# Questions for a Helical Binder on a Hemerythrin-like Domain

The target is a hemerythrin-like domain-containing protein from the Cyanobacteriota/Melainabacteria group.

Target sequence: MKEVLKWDDKYLTDIEIIDSQHKKIFKCVNRLFDALEKLEEKEKILKLVNCLDFYTTEHFDTEEKYMIELDYPEYSEHKAAHTHFKHIYERIKHNYVYKYHKSVYVLAIHLNHTMADWLDYHLQNEDQRLAEFLRKKFKR

Starting binder sequence: NREEEQEKARIAELHLRELLEELEKVLEELDKNKAEGKSDEESDKKEKKKIKRIIRRIFKILRKLLKIVDKLYKAKKKQ

No binding measurement stands behind anything here: the structures and the effects on binding are all computed predictions.

## K52→P + R63→N

I am working through a panel of designs, so let me put the first to you: do K52→P and R63→N, made together in the starting binder, help it stick better to the target?

Prediction: No, the pair makes binding much worse. Both positions lie on the binder's helix 2. K52 rests against K38 and L39 of the target, while R63 packs on K2 and V4 and hydrogen-bonds to the backbone of K2. The model gives no reliable placement for either new residue. Proline tends to disrupt helices, which may be part of the trouble, but the pair was not split, so neither replacement can be blamed alone. The starting design remains the best design so far.

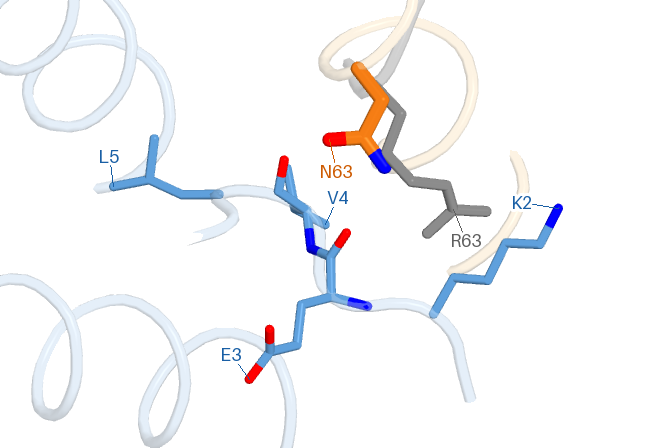
R63→N laid onto the earlier design's pose, with target residues K2, E3, V4 and L5; the old side chain is gray, the new one orange and the target blue. Dashes in these pictures mark polar contacts in a single prediction; the text counts only contacts that most of the models share.

## L62→D

What does L62→D do to the binder's affinity for the target?

Prediction: It lowers it, by a large margin. L62, on helix 2 of the binder, packs against F33 and H113 of the target. The model cannot place D62 with confidence. A likely reason is that a small, charged side chain is a poor substitute for a greasy one beside the aromatic ring of F33. The starting design is still the one to beat.

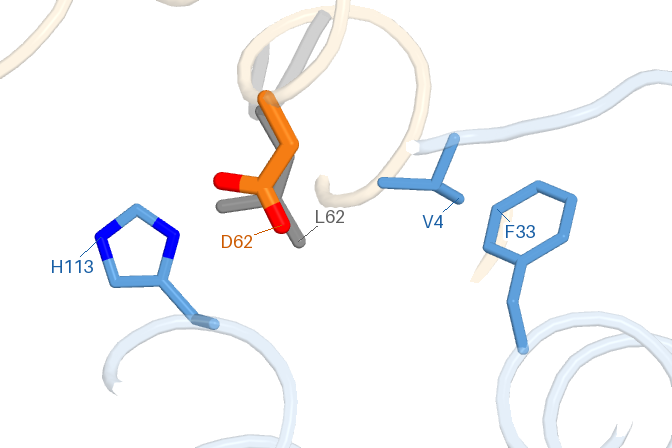
L62→D, shown with target residues V4, F33 and H113.

## L16→H + L27→I

Could L16→H together with L27→I weaken the interaction with the target?

Prediction: Yes, it likely weakens it a great deal. Both residues are on helix 1 of the binder. L16 makes only marginal contact with the target's H113, whereas L27 packs on S103 and Y105. Neither H16 nor I27 gets a trustworthy position in the model. Leucine to isoleucine is a mild change of shape, and leucine to histidine brings in polarity, but this variant alone cannot say which matters. The best design so far does not change.

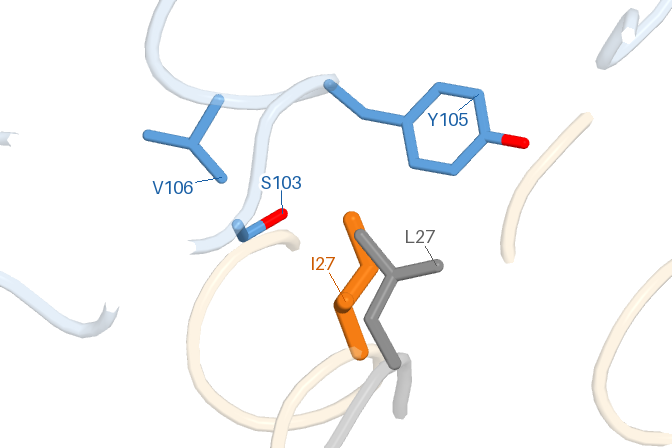
L27→I, shown with target residues S103, Y105 and V106.

## L66→F

Is L66→F likely to make the binder stickier toward the target?

Prediction: No, it is likely much less sticky. L66 sits on helix 2, where it packs on V4, L5, A116 and D117 of the target. F66 has no dependable modelled position, so we cannot list the contacts it would make. One nonpolar side chain has replaced another, and the contacts do not explain why the predicted loss is so large. The starting design stays in place.

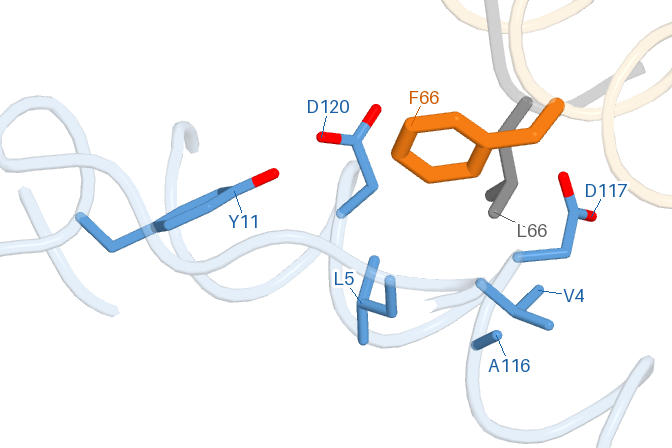
L66→F, shown with target residues V4, L5, Y11, A116, D117 and D120.

## K52→W

Does K52→W cost us anything in binding to the target?

Prediction: Yes, a large share of binding is lost. We are back at the helix 2 position that lies against K38 and L39 of the target, this time with a single replacement. The model is unsure where W52 goes. The bulk of tryptophan may be hard to accommodate where a slim, flexible lysine used to lie, though that is only an inference. The best design so far is still the starting one.

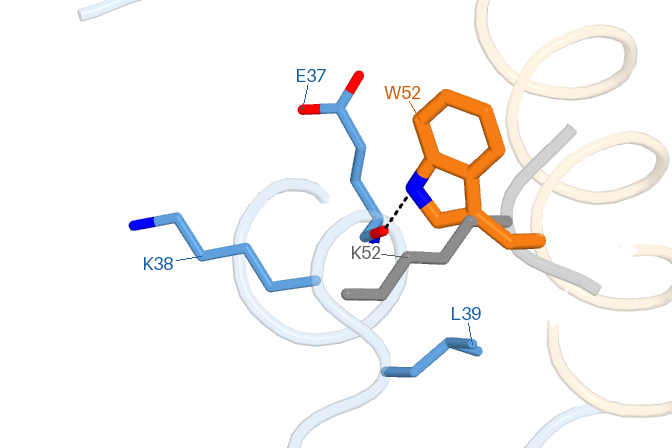
K52→W, shown with target residues E37, K38 and L39.

## L16→R + F59→P

With L16→R and F59→P in place, how does the binder compare with the best design so far?

Prediction: It binds far worse than that reference. L16, on helix 1, has its marginal contact with H113. F59, on helix 2, packs on V4, F33 and E37 of the target. Neither new residue is placed reliably. F59→P takes away an aromatic ring and puts a helix-disrupting residue in its place, a plausible source of harm, but L16→R came along with it and the two effects are not separated. The starting design is kept.

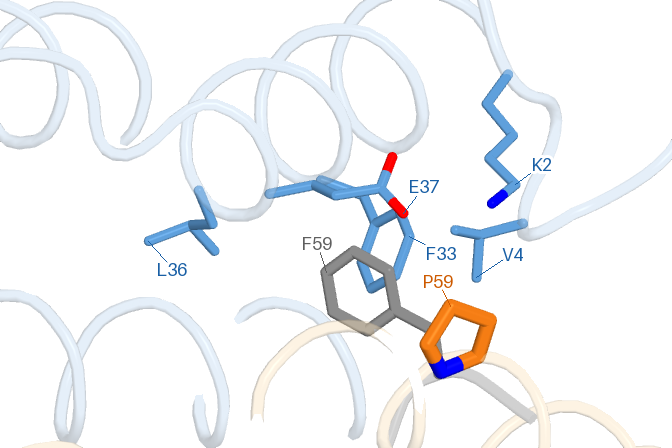
F59→P, shown with target residues K2, V4, F33, L36 and E37.

## L66→Y

Here is another replacement at position 66: does L66→Y make the binder stick better to the target?

Prediction: Yes, it improves binding. Y66 still packs on V4, L5 and A116 of the target. It gives up the contact with D117, but it now packs on H113 and forms a hydrogen bond with it. Nearby, the binder's L62 also picks up V4. The likely benefit is that tyrosine offers a polar group to H113 while its ring still covers the greasy neighbors; phenylalanine has no such group. This variant is carried forward as the best design so far.

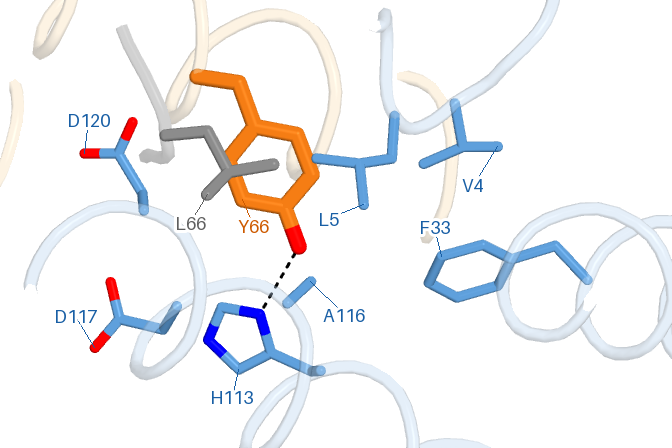
L66→Y, shown with target residues V4, L5, F33, H113, A116, D117 and D120.

## F59→A

What does F59→A do to the affinity of this Y66-bearing binder for the target?

Prediction: It lowers it substantially. The phenylalanine packs on V4, F33 and E37 of the target from helix 2. A59 has no confident placement. Alanine is much smaller and has no ring, so it probably leaves much of that surface uncovered. The design with Y66 remains the best so far.

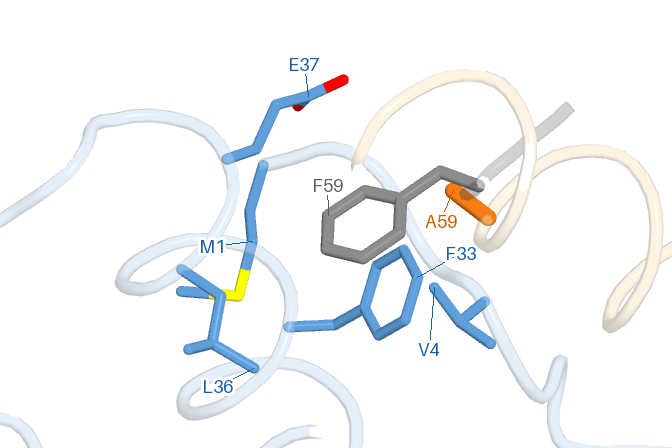
F59→A, shown with target residues M1, V4, F33, L36 and E37.

## E24→Q

Could E24→Q weaken the interaction with the target?

Prediction: Unlikely; it should strengthen it. E24 is on helix 1, packing on K102 and V106 and hydrogen-bonding to the backbone of S103. Q24 keeps the K102 contact and the hydrogen bond but loses V106, which the binder's L20 now touches instead. Elsewhere E13 gains a hydrogen bond to H113, though it also comes near the like-charged D117, and K48, K52 and I55 each lose a contact. Glutamine is close to glutamate in size and still polar, which may be why the hydrogen bond survives without the charge. The mixed contacts do not fully explain the gain. Q24 joins Y66 in the best design so far.

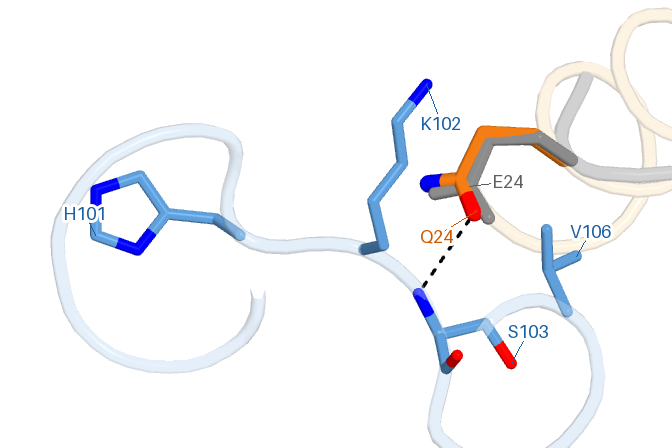
E24→Q, shown with target residues H101, K102, S103 and V106.

## L16→V + Y66→Q

Are L16→V and Y66→Q, taken together, likely to make the binder stickier toward the target?

Prediction: No, it is likely far less sticky. L16 now packs on H113, and V16 keeps no steady contact with the target. Y66 had been packing on V4, L5, F33, H113 and A116 and hydrogen-bonding to H113; Q66 keeps only a hydrogen bond to the backbone of V4. The E13 hydrogen bond to H113 goes as well. Losing an aromatic ring at 66 and some greasy bulk at 16 could both hurt, and the shares cannot be told apart. The design with Y66 and Q24 is retained.

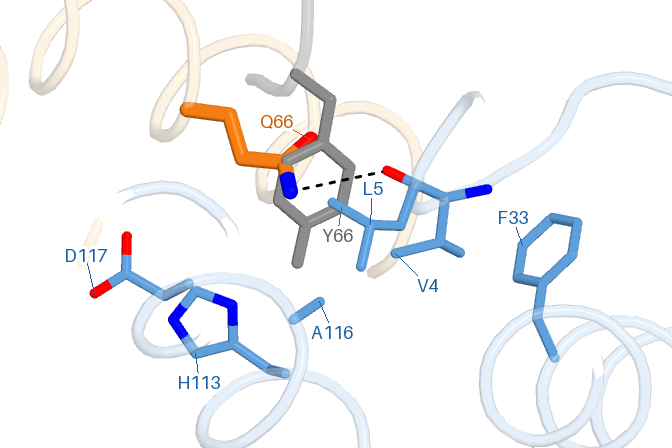
Y66→Q, shown with target residues V4, L5, F33, H113, A116 and D117.

## F59→I

Does F59→I cost us anything in binding to the target?

Prediction: Yes, much of the binding is lost. F59 now packs on V4, F33, L36 and E37. I59 keeps F33 and E37 but lets go of V4 and L36. I55 picks up L36 in turn, yet that does not rescue the variant. Isoleucine is greasy but smaller than phenylalanine and not aromatic, so it probably covers this patch less well. The best design so far is unchanged.

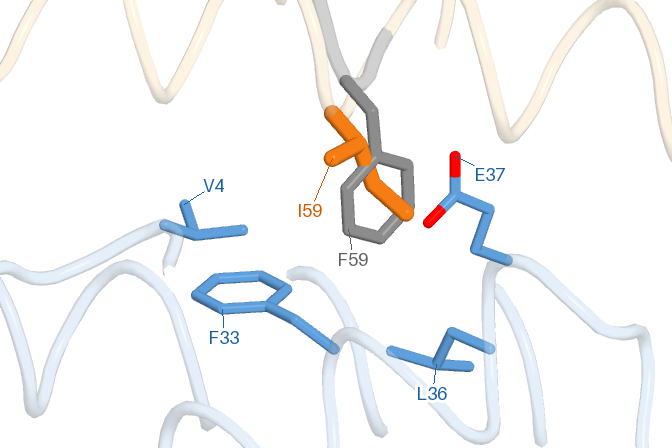
F59→I, shown with target residues V4, F33, L36 and E37.

## L16→Y + I61→V

Following L16→Y and I61→V, how does the binder compare with the best design so far?

Prediction: It binds better than that reference. On helix 1, L16 packs on H113 alone; Y16 packs on both I109 and H113 and hydrogen-bonds to H110. On helix 2, position 61 has no steady target contact before or after. Around them, Q24 regains V106, K48 regains L39, and E13 is no longer close to D117, while R63 loses a salt bridge with E37. Tyrosine's mix of ring and polar group suits this histidine-containing patch, a reasonable inference, but the pair was never separated and I61→V may contribute too. Both replacements are carried forward, alongside Y66 and Q24.

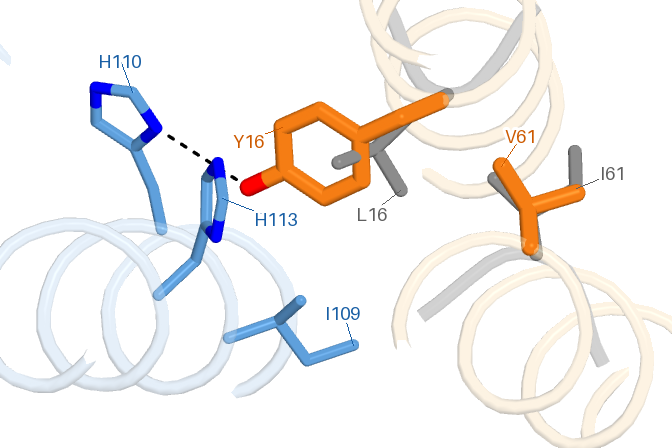
L16→Y and I61→V, shown with target residues I109, H110 and H113.

## F59→I, on the updated design

The background has changed, so let me ask again: does F59→I make the binder stick better to the target now?

Prediction: No, it makes binding much worse. F59 packs on the same four target residues, V4, F33, L36 and E37, and this time I59 cannot be placed with confidence. The earlier inference still fits: a smaller side chain without a ring is a weak stand-in here. The best design so far keeps F59.

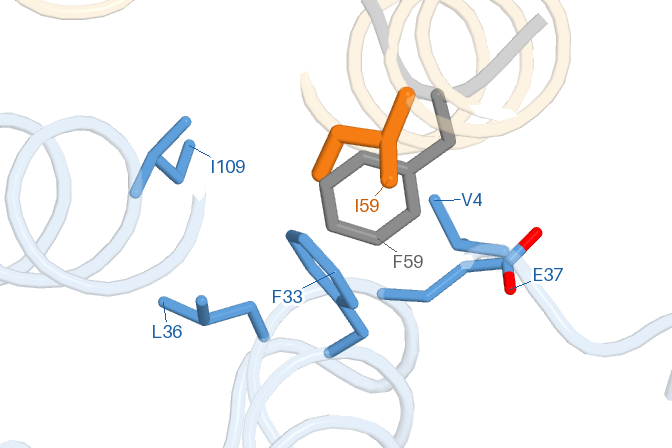
F59→I laid onto the earlier design's pose, with target residues V4, F33, L36, E37 and I109.

## Y73→R

What does Y73→R do to the binder's affinity for the target?

Prediction: Nothing meaningful; affinity holds about steady. Y73, on helix 2, packs on K10 and Q124 and hydrogen-bonds to Q124. R73 exchanges these for salt bridges with D117 and D120 and packing on D120 and Y121. Opposite charges attract, but the contacts given up, including E13's hydrogen bond to H113, may offset that gain. Y73 stays in the best design so far.

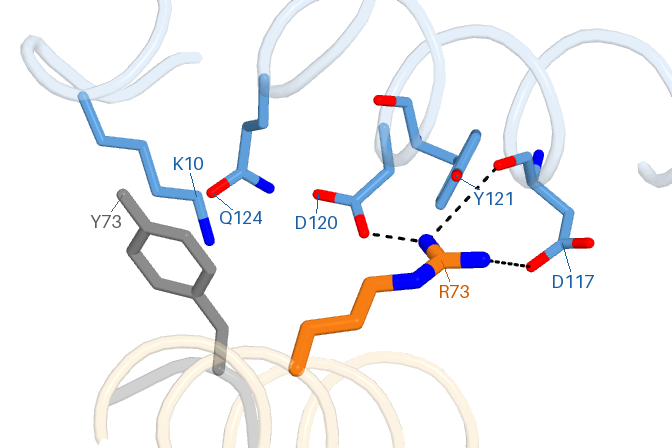
Y73→R, shown with target residues K10, D117, D120, Y121 and Q124.

## L27→I

Could L27→I, now on its own, weaken the interaction with the target?

Prediction: Unlikely; it should stay similar. Both L27 and I27 pack on S103 and Y105 from helix 1. The two side chains are alike in size and greasiness, which probably explains the small effect. This shifts suspicion toward L16→H in the earlier pair, though the background differs. The best design so far is not replaced.

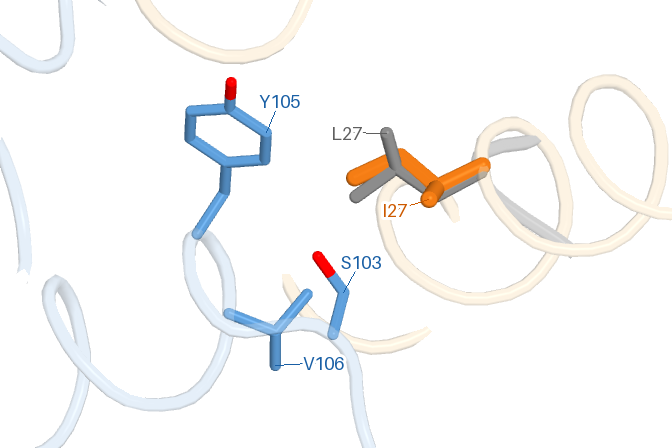
L27→I, shown with target residues S103, Y105 and V106.

## F59→I + L62→I

Is F59→I combined with L62→I likely to make the binder stickier toward the target?

Prediction: No, it is likely much less sticky. F59 covers V4, F33, L36 and E37, while L62 beside it packs on V4, F33 and H113. Neither isoleucine has a dependable position in the model. F59→I alone is already predicted to be very costly, so this variant tells us little about L62→I. The best design so far stands.

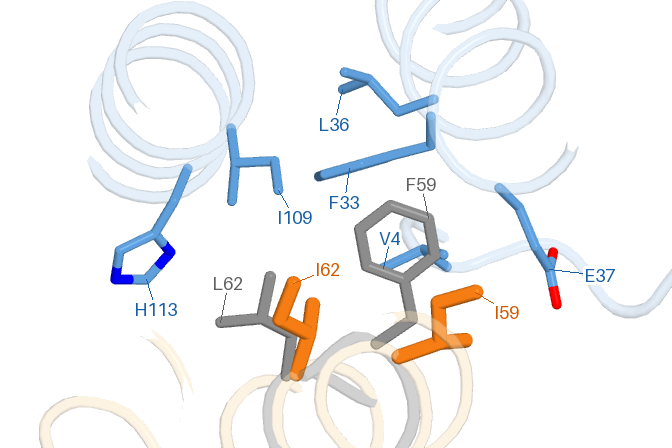
F59→I and L62→I laid onto the earlier design's pose, with target residues V4, F33, L36, E37, I109 and H113.

## The final design

The overall best is the design carrying L16→Y, E24→Q, I61→V and L66→Y, predicted to bind far better than the starting binder.

Final binder sequence: NREEEQEKARIAELHYRELLEELQKVLEELDKNKAEGKSDEESDKKEKKKIKRIIRRIFKVLRKLYKIVDKLYKAKKKQ

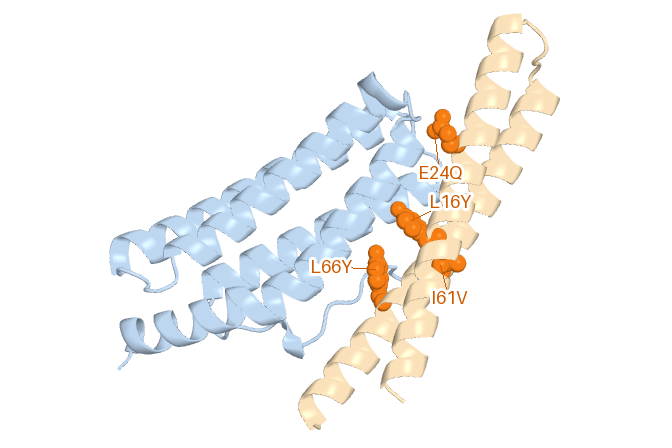
The whole final complex, with the target pale blue, the binder pale orange and the side chains that differ from the start as orange spheres.

## What this target wants from a binder

The predictions favor a helix 2 that presents a large aromatic at 59, against the target's V4, F33, L36 and E37. Alanine and isoleucine each fail there alone, and proline fails in a pair. Next to it, position 62 favors a greasy leucine over a charged aspartate; isoleucine is unresolved.

Position 66 favors tyrosine, which combines packing with a hydrogen bond to H113. Phenylalanine does badly alone, and glutamine does badly alongside L16→V. At 52, lysine is favored over tryptophan, and proline is best avoided in this helix. R63's contacts with K2 and V4 look worth keeping, but its only replacement came with K52→P.

On helix 1, position 24 favors a polar side chain that reaches the backbone of S103, and the charge of glutamate is not needed. Position 16 seems to favor tyrosine near I109, H110 and H113, with the doubt that I61→V came with it; histidine, arginine and valine appear only in pairs that fare badly. Position 27 accepts leucine or isoleucine, and position 73 tolerates tyrosine or arginine.

Overall, the predictions favor greasy and aromatic cover over V4, F33 and L36, polar groups on aromatic rings near the target's histidines, and no buried charge or lost bulk at the center of helix 2.